Mutating a nanobody against ribosomal protein uL23m

The target is the large ribosomal subunit protein uL23m from Oomycota, possibly a single domain of it.

Target sequence: MVWNRLKFPNMAITFMGKNARTRLRDNQYVFRVEPNYTKHEIKEYLTKVYNLPVVKVNTMNYEGKFKRAFRGKYVYKEKDFKKAIVTVKE

Starting nanobody, numbered sequentially along the chain: QVQLVESGGGLVRTGGSLRLSCAASGSDSRILLAKWYRQAPGLQREWIATINSKGEVFYASSVEGRFTGSRENEETVYLYLNNLEPEDTAVYYCEVIIFRDMRQYWGQGTQVTVSS

Computed backbone of the complex, before any changes:
Amino acid sequence: MVWNRLKFPNMAITFMGKNARTRLRDNQYVFRVEPNYTKHEIKEYLTKVYNLPVVKVNTMNYEGKFKRAFRGKYVYKEKDFKKAIVTVKE
Amino acid sequence: QVQLVESGGGLVRTGGSLRLSCAASGSDSRILLAKWYRQAPGLQREWIATINSKGEVFYASSVEGRFTGSRENEETVYLYLNNLEPEDTAVYYCEVIIFRDMRQYWGQGTQVTVSS
Repeated sequence: MVWNRLKFPNMAITFMGKNARTRLRDNQYVFRVEPNYTKHEIKEYLTKVYNLPVVKVNTMNYEGKFKRAFRGKYVYKEKDFKKAIVTVKE
Repeated sequence: QVQLVESGGGLVRTGGSLRLSCAASGSDSRILLAKWYRQAPGLQREWIATINSKGEVFYASSVEGRFTGSRENEETVYLYLNNLEPEDTAVYYCEVIIFRDMRQYWGQGTQVTVSS
């Protein structure tokens, strides 16, 4: 079927898992995405591509940190990113 | 532990066809989704296609109509390469997300070479 198109068919999205400092419910997953994606676009992507029964998406933007390389000789900025907390049906 | 095995590459003439295979093995290695990429020498890695758990396939515009993805079963996907041109010469990679852990796994890549 050729009408089954996505706005962003190759959204760069990474599952971050659950770490010791994040208190998530069993039906919540954390993903990292590019900051320019909206929570609605993330929901559509995860629903259609991951086939997850997404109920809601909450997002938070993070500024990339400045880092030093070669013992402080060079300074660079890490990329900004967005975290998405994705709630799926229980 | 999940392992990916990519296969099906090789040397073909312009206009030829190949079938690439990506198979996951290990304990509970069911594929949630698979993505195909390629990388030619000196170029950035290019996304080609994504196959979801329902077998639906999403293509990059550069290969739409010539390449066809399919899901053989829960652990194996294919990419059919048709009407190959020398510009399709690249190492083709499979990335999969596994149901059990939602983690990404990459294959070693398989070389495709298209001669004129």

All structures and changes in binding described here are predicted, not measured.

The first design combines K54L in the binder's CDR2 with I97V in CDR3. Lys54 rests against the target's Asn51, and Ile97 only grazes the target's Tyr50. Applied to the starting nanobody, the pair favors predicted binding, and this design becomes the incumbent. Leu54 keeps the Asn51 contact, while Val97 settles against Tyr50. The binder's Lys35 and Thr50 gain hydrogen bonds to the target backbone at Met11 and Pro9, respectively, and Thr50 also meets the target's Val49. Shorter side chains may let the surfaces close up, though neither mutation can be credited alone.

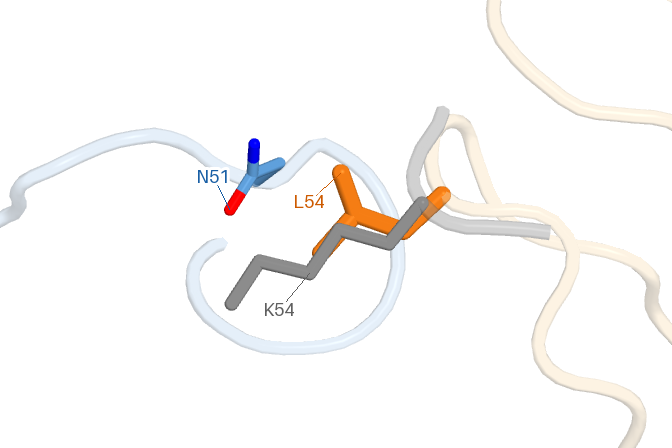
K54L beside the target's Asn51, with the old side chain gray, the new one orange and the target blue. In every panel, a dashed line is a polar contact in that particular model; the description keeps to bonds found in a majority of the models.

N52T changes a CDR2 asparagine that hydrogen-bonds to the backbone of the target's Lys48 and lies against Val49. The prediction places it far below the incumbent. No reliable binding pose emerges. Threonine is shorter and probably cannot reach the same backbone partner, a loss that nothing in this design seems to offset.

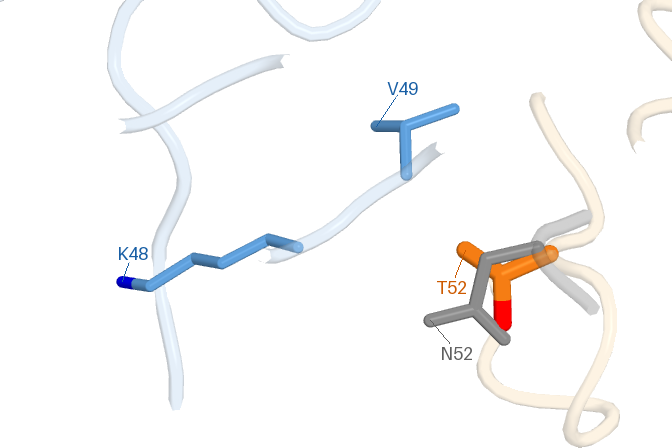
N52T laid onto the incumbent's pose, with the target's Lys48 and Val49.

V97I and Q104R both fall in CDR3, where Val97 contacts the target's Tyr50 and Gln104 hydrogen-bonds to the backbone of its Ile13. Predicted binding by this variant trails that of the incumbent by a wide margin. Its position on the target is uncertain. Arginine may suit the backbone contact poorly, or the restored isoleucine may crowd Tyr50; the two effects cannot be separated.

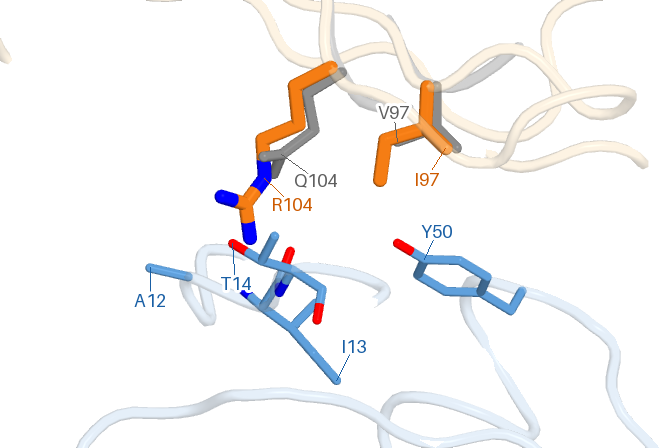
V97I and Q104R laid onto the incumbent's pose, with the target's Ile13, Thr14 and Tyr50.

Next come L54I and F58Y in CDR2. Leu54 lies against the target's Asn51, and Phe58 against its Leu6 and Pro9. As modeled, the pair leaves binding essentially unaffected and is not kept. Ile54 only brushes Asn51, while Tyr58 retains both partners, presumably because it offers the same aromatic face.

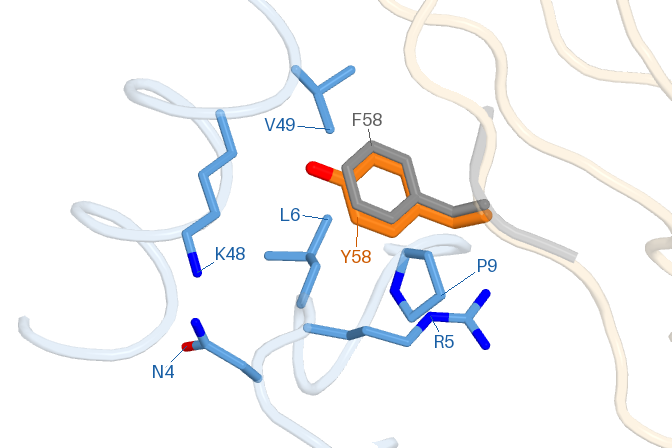
F58Y with the target's Leu6, Pro9 and neighboring residues.

Another design pairs L32R in CDR1 with N52T. Leu32 touches the target's Tyr50, while Asn52 bonds to the Lys48 backbone and contacts Val49. Applied to the incumbent, these mutations favor predicted binding, and both are carried forward. Arg32 stays against Tyr50 and adds a hydrogen bond to its backbone. Thr52 keeps only the Val49 contact, but the binder's Ser53 now forms a backbone-to-backbone hydrogen bond with Val49, and Gln104 rests on the target's Thr14. Since N52T alone fares so poorly, Arg32 appears to make the threonine acceptable, perhaps by supplying another anchor on the same stretch of backbone.

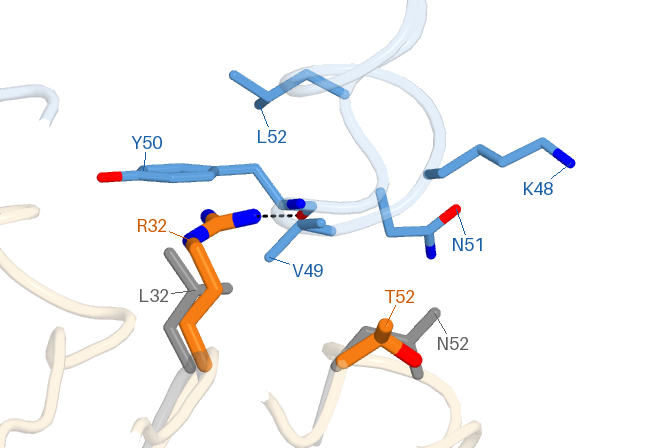
L32R and N52T along the target's Lys48, Val49, Tyr50 and Asn51.

L33F and L54F replace two leucines, one in CDR1 against the target's Val49 and Tyr50, the other against its Asn51. The computed result falls far below the incumbent. The nanobody finds no dependable pose. Two rigid rings may be more than this short stretch of target can accommodate at once.

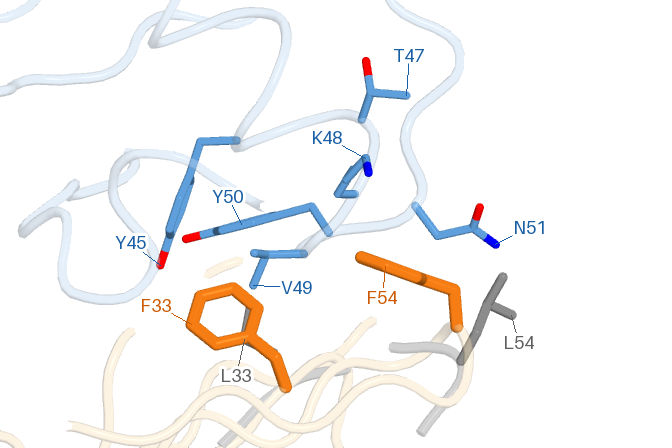
L33F and L54F laid onto the incumbent's pose, with the target's Val49, Tyr50 and Asn51.

M102Y alters a CDR3 methionine nestled among the target's Phe15, Tyr29, Phe31, Tyr50 and Leu52. The variant's expected binding lags far behind the incumbent's. No trustworthy complex is obtained. A flexible, nonpolar methionine can mold itself to such an aromatic cluster, whereas a rigid ring with a polar tip probably cannot.

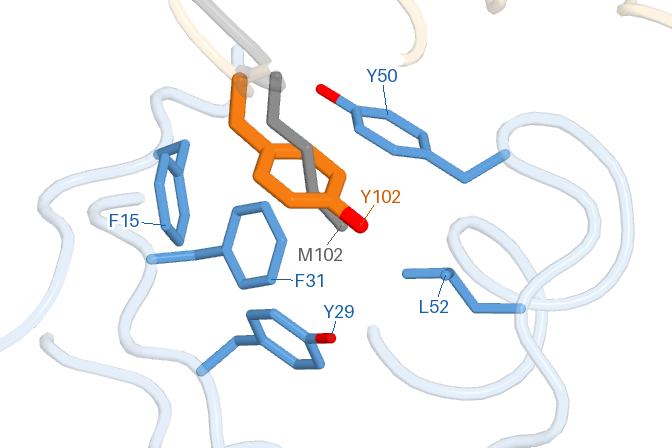
M102Y laid onto the incumbent's pose, among the target's Phe15, Tyr29, Phe31, Tyr50 and Leu52.

L54F is then modeled alone, replacing the leucine that lies on the target's Asn51. It appears to impair binding. Phe54 reaches Lys48 as well as Asn51, and the binder's Ser53 gains hydrogen bonds to the backbone of the target's Val49 and Tyr50. These added contacts do not explain the decline, and they show that touching more of the target need not improve a design.

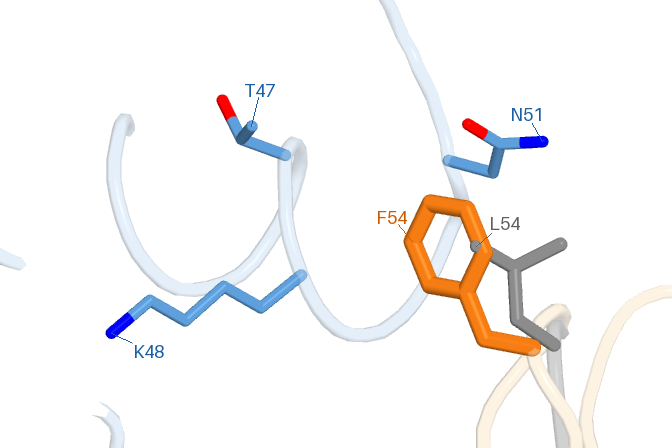
L54F with the target's Thr47, Lys48 and Asn51.

L33I reshapes the CDR1 side chain that meets the target's Val49 and Tyr50. Applied to the incumbent, it is predicted to be roughly neutral, and Leu33 stays. Isoleucine keeps both contacts, although the binder's Thr50 parts from Val49. The site seems to accept either branching pattern at this size.

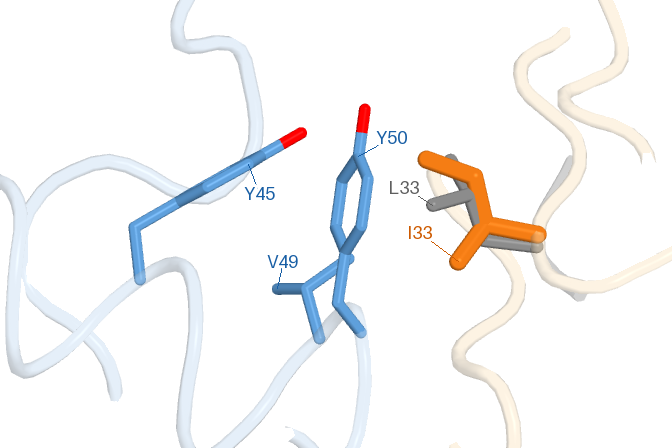
L33I with the target's Tyr45, Val49 and Tyr50.

F58T removes the ring that covers the target's Leu6 and Pro9. The prediction puts it below the incumbent. Thr58 reaches only Pro9, and the binder's Thr50 loses its contact with the target's Val49. Threonine is probably too small to span the nonpolar patch that phenylalanine and tyrosine both cover.

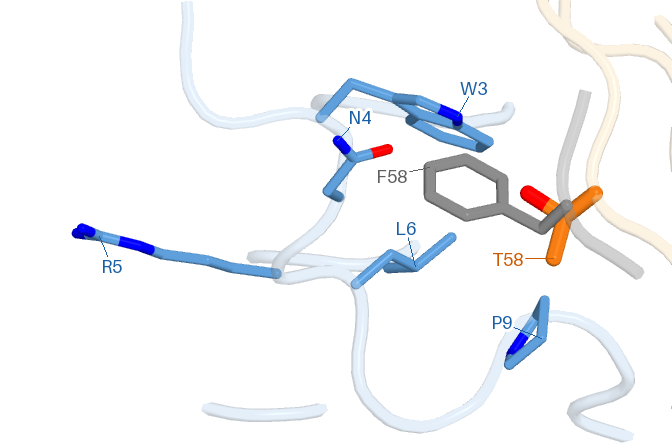
F58T with the target's Leu6, Pro9 and neighboring residues.

S53L and Q104M exchange two polar residues for nonpolar ones. Ser53 bonds through its backbone to the target's Val49 and touches Tyr50 and Asn51; Gln104 rests on the target's Thr14 and hydrogen-bonds to it. Modeled binding by this variant trails that of the incumbent. Leu53 keeps only Asn51, which the binder's Leu54 no longer touches, and Met104 merely skims Ile13 and Thr14. Both sites lose a hydrogen bond, so either may contribute.

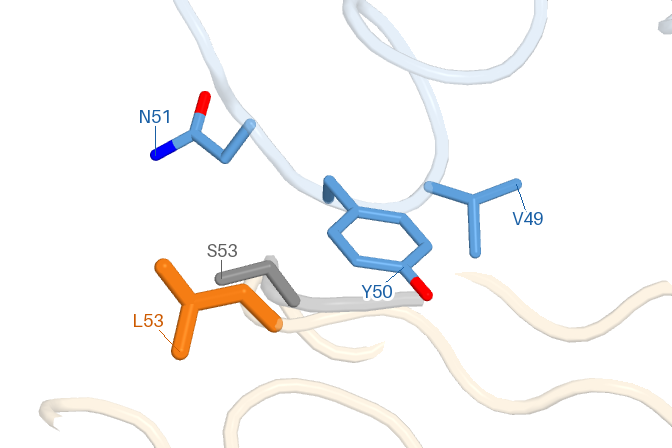
S53L with the target's Val49, Tyr50 and Asn51.

E56Q neutralizes a CDR2 glutamate that has no consistent contact with the target. In the model, it severely impairs binding. The nanobody shifts, bringing Gln56 against the target's Phe15, while Met102 loses the target's Phe31 and Tyr50. The old contacts offer no explanation, but the negative charge may help orient the binder on this lysine- and arginine-rich protein.

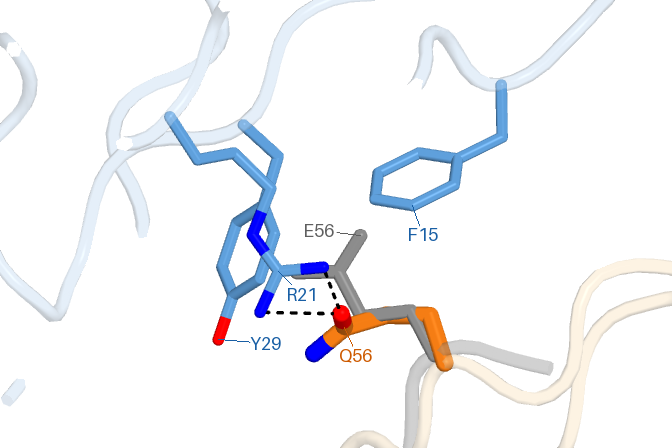
E56Q with the incumbent laid onto the new pose, near the target's Phe15, Arg21 and Tyr29.

L33F is next combined with S53Y. Leu33 contacts the target's Val49 and Tyr50, while Ser53 bonds to the Val49 backbone and touches Tyr50 and Asn51. Applied to the incumbent, the pair disfavors predicted binding. Phe33 keeps both partners, and Tyr53 gives up only Tyr50. Elsewhere, however, the binder's Leu54, Val97 and Gln104 lose their packing against Asn51, Tyr50 and Thr14, respectively. One or both rings may be propping the surfaces apart.

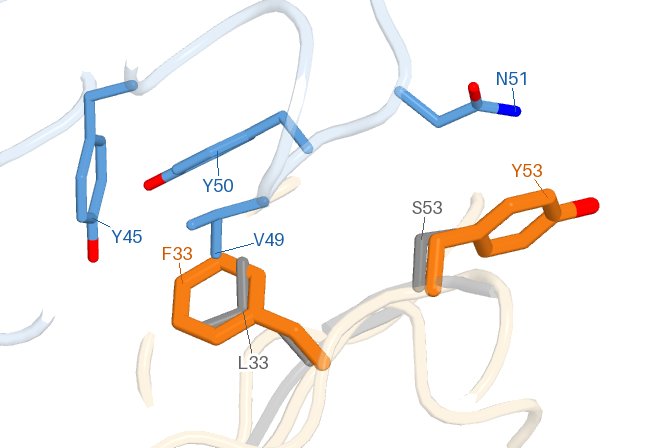
L33F and S53Y with the target's Tyr45, Val49, Tyr50 and Asn51.

S53L with V97Y enlarges two residues that touch the target's Tyr50, with Ser53 also engaging Val49 and Asn51. The computation places this design far below the incumbent. The nanobody adopts a different pose, in which Leu53 has no lasting contact and Tyr97 barely reaches the target's Lys48. The added bulk around Tyr50 plausibly prevents the original fit.

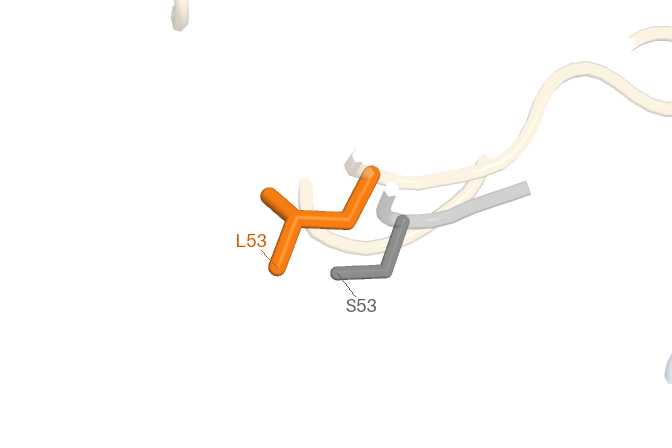
S53L with the incumbent laid onto the new pose and no target residue close enough to be drawn.

M102H and Q104L change the methionine in the target's aromatic cluster and the glutamine bonded to its Thr14. Predicted binding falls far short of the incumbent's. No pose can be assigned with confidence. Histidine brings a polar ring to a nonpolar site and leucine cannot form a side-chain hydrogen bond, so either could be responsible.

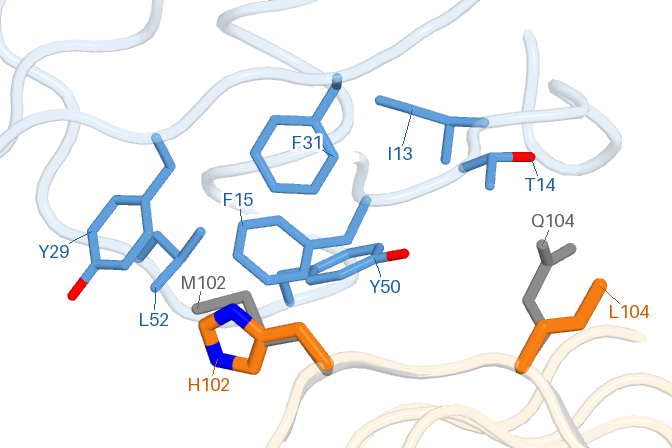
M102H and Q104L laid onto the incumbent's pose, with the target's Thr14, Phe15, Tyr29, Phe31 and Tyr50.

F58D puts an aspartate in place of the ring on the target's Leu6 and Pro9. As modeled, it greatly weakens binding. Asp58 instead contacts the target's Lys7 and Phe8, bonding to the Phe8 backbone, and the binder's Lys35 gains a hydrogen bond to the target's Asn10. Yet the binder's Trp47 and Thr50 both lose Pro9, and Thr50 also leaves Val49. The new polar contacts seem a poor exchange for the packing around the proline.

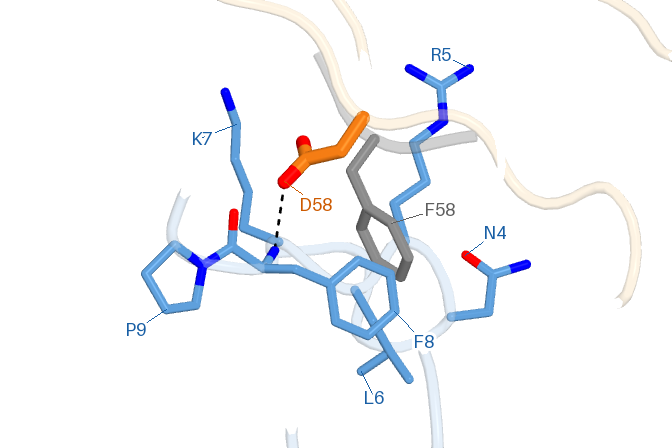
F58D with the target's Leu6, Lys7, Phe8 and Pro9.

L33N introduces an amide where leucine meets the target's Val49 and Tyr50. Applied to the incumbent, it favors predicted binding and is kept. Asn33 retains both contacts, and the binder's Lys35 now lies against the target's Asn10. The slightly smaller residue may allow closer seating, but with no new hydrogen bond from Asn33, the contacts explain the gain only in part.

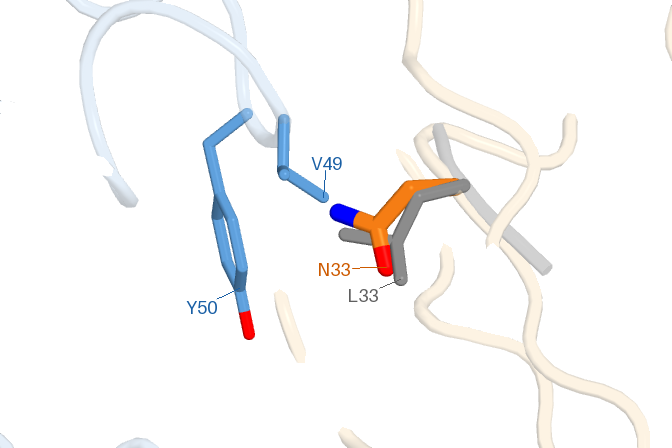
L33N with the target's Val49 and Tyr50.

This design is the best overall. It carries L32R, L33N, N52T, K54L and I97V, and is predicted to bind far better than the starting nanobody, with a confidently modeled interface.

Final sequence: QVQLVESGGGLVRTGGSLRLSCAASGSDSRIRNAKWYRQAPGLQREWIATITSLGEVFYASSVEGRFTGSRENEETVYLYLNNLEPEDTAVYYCEVVIFRDMRQYWGQGTQVTVSS

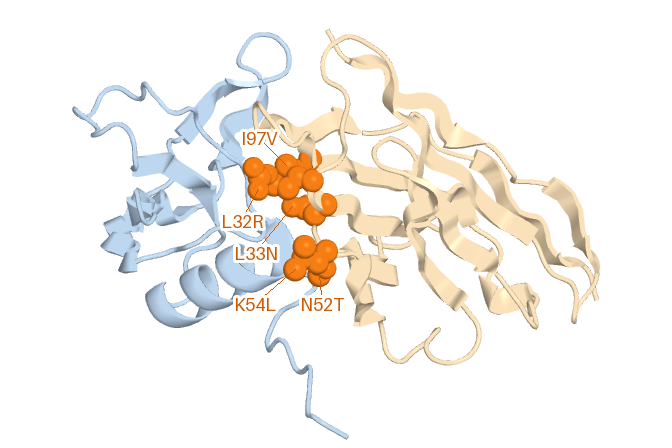
The final complex, with the target pale blue, the binder pale orange and the side chains that differ from the start as orange spheres.

The predictions favor a binder that fits closely around the target's Lys48 to Asn51. Arg32 and Ser53 hold that backbone through hydrogen bonds, while the compact Asn33, Thr52 and Val97 pack against its side chains and Leu54 covers Asn51. Thr52 is favored only in the company of Arg32. Aromatic rings at binder positions 33, 53, 54 and 97 are best avoided, as every design containing one loses ground, though only L54F is tested alone.

Two nonpolar patches complete the packing. The target's Phe15, Tyr29, Phe31 and Tyr50 favor flexible methionine at binder position 102 over a polar ring. Its Leu6 and Pro9 favor an aromatic residue at position 58, supported by the binder's Trp47 and Thr50, over a small polar or charged one.

The predictions also favor keeping three polar binder residues: Lys35, which bonds to the target's Tyr45 and Met11 backbone; Gln104, which bonds to its Thr14 and Ile13 backbone; and Glu56, which forms a salt bridge with the target's Lys48 in the final model and whose charge seems to matter even where no contact is evident.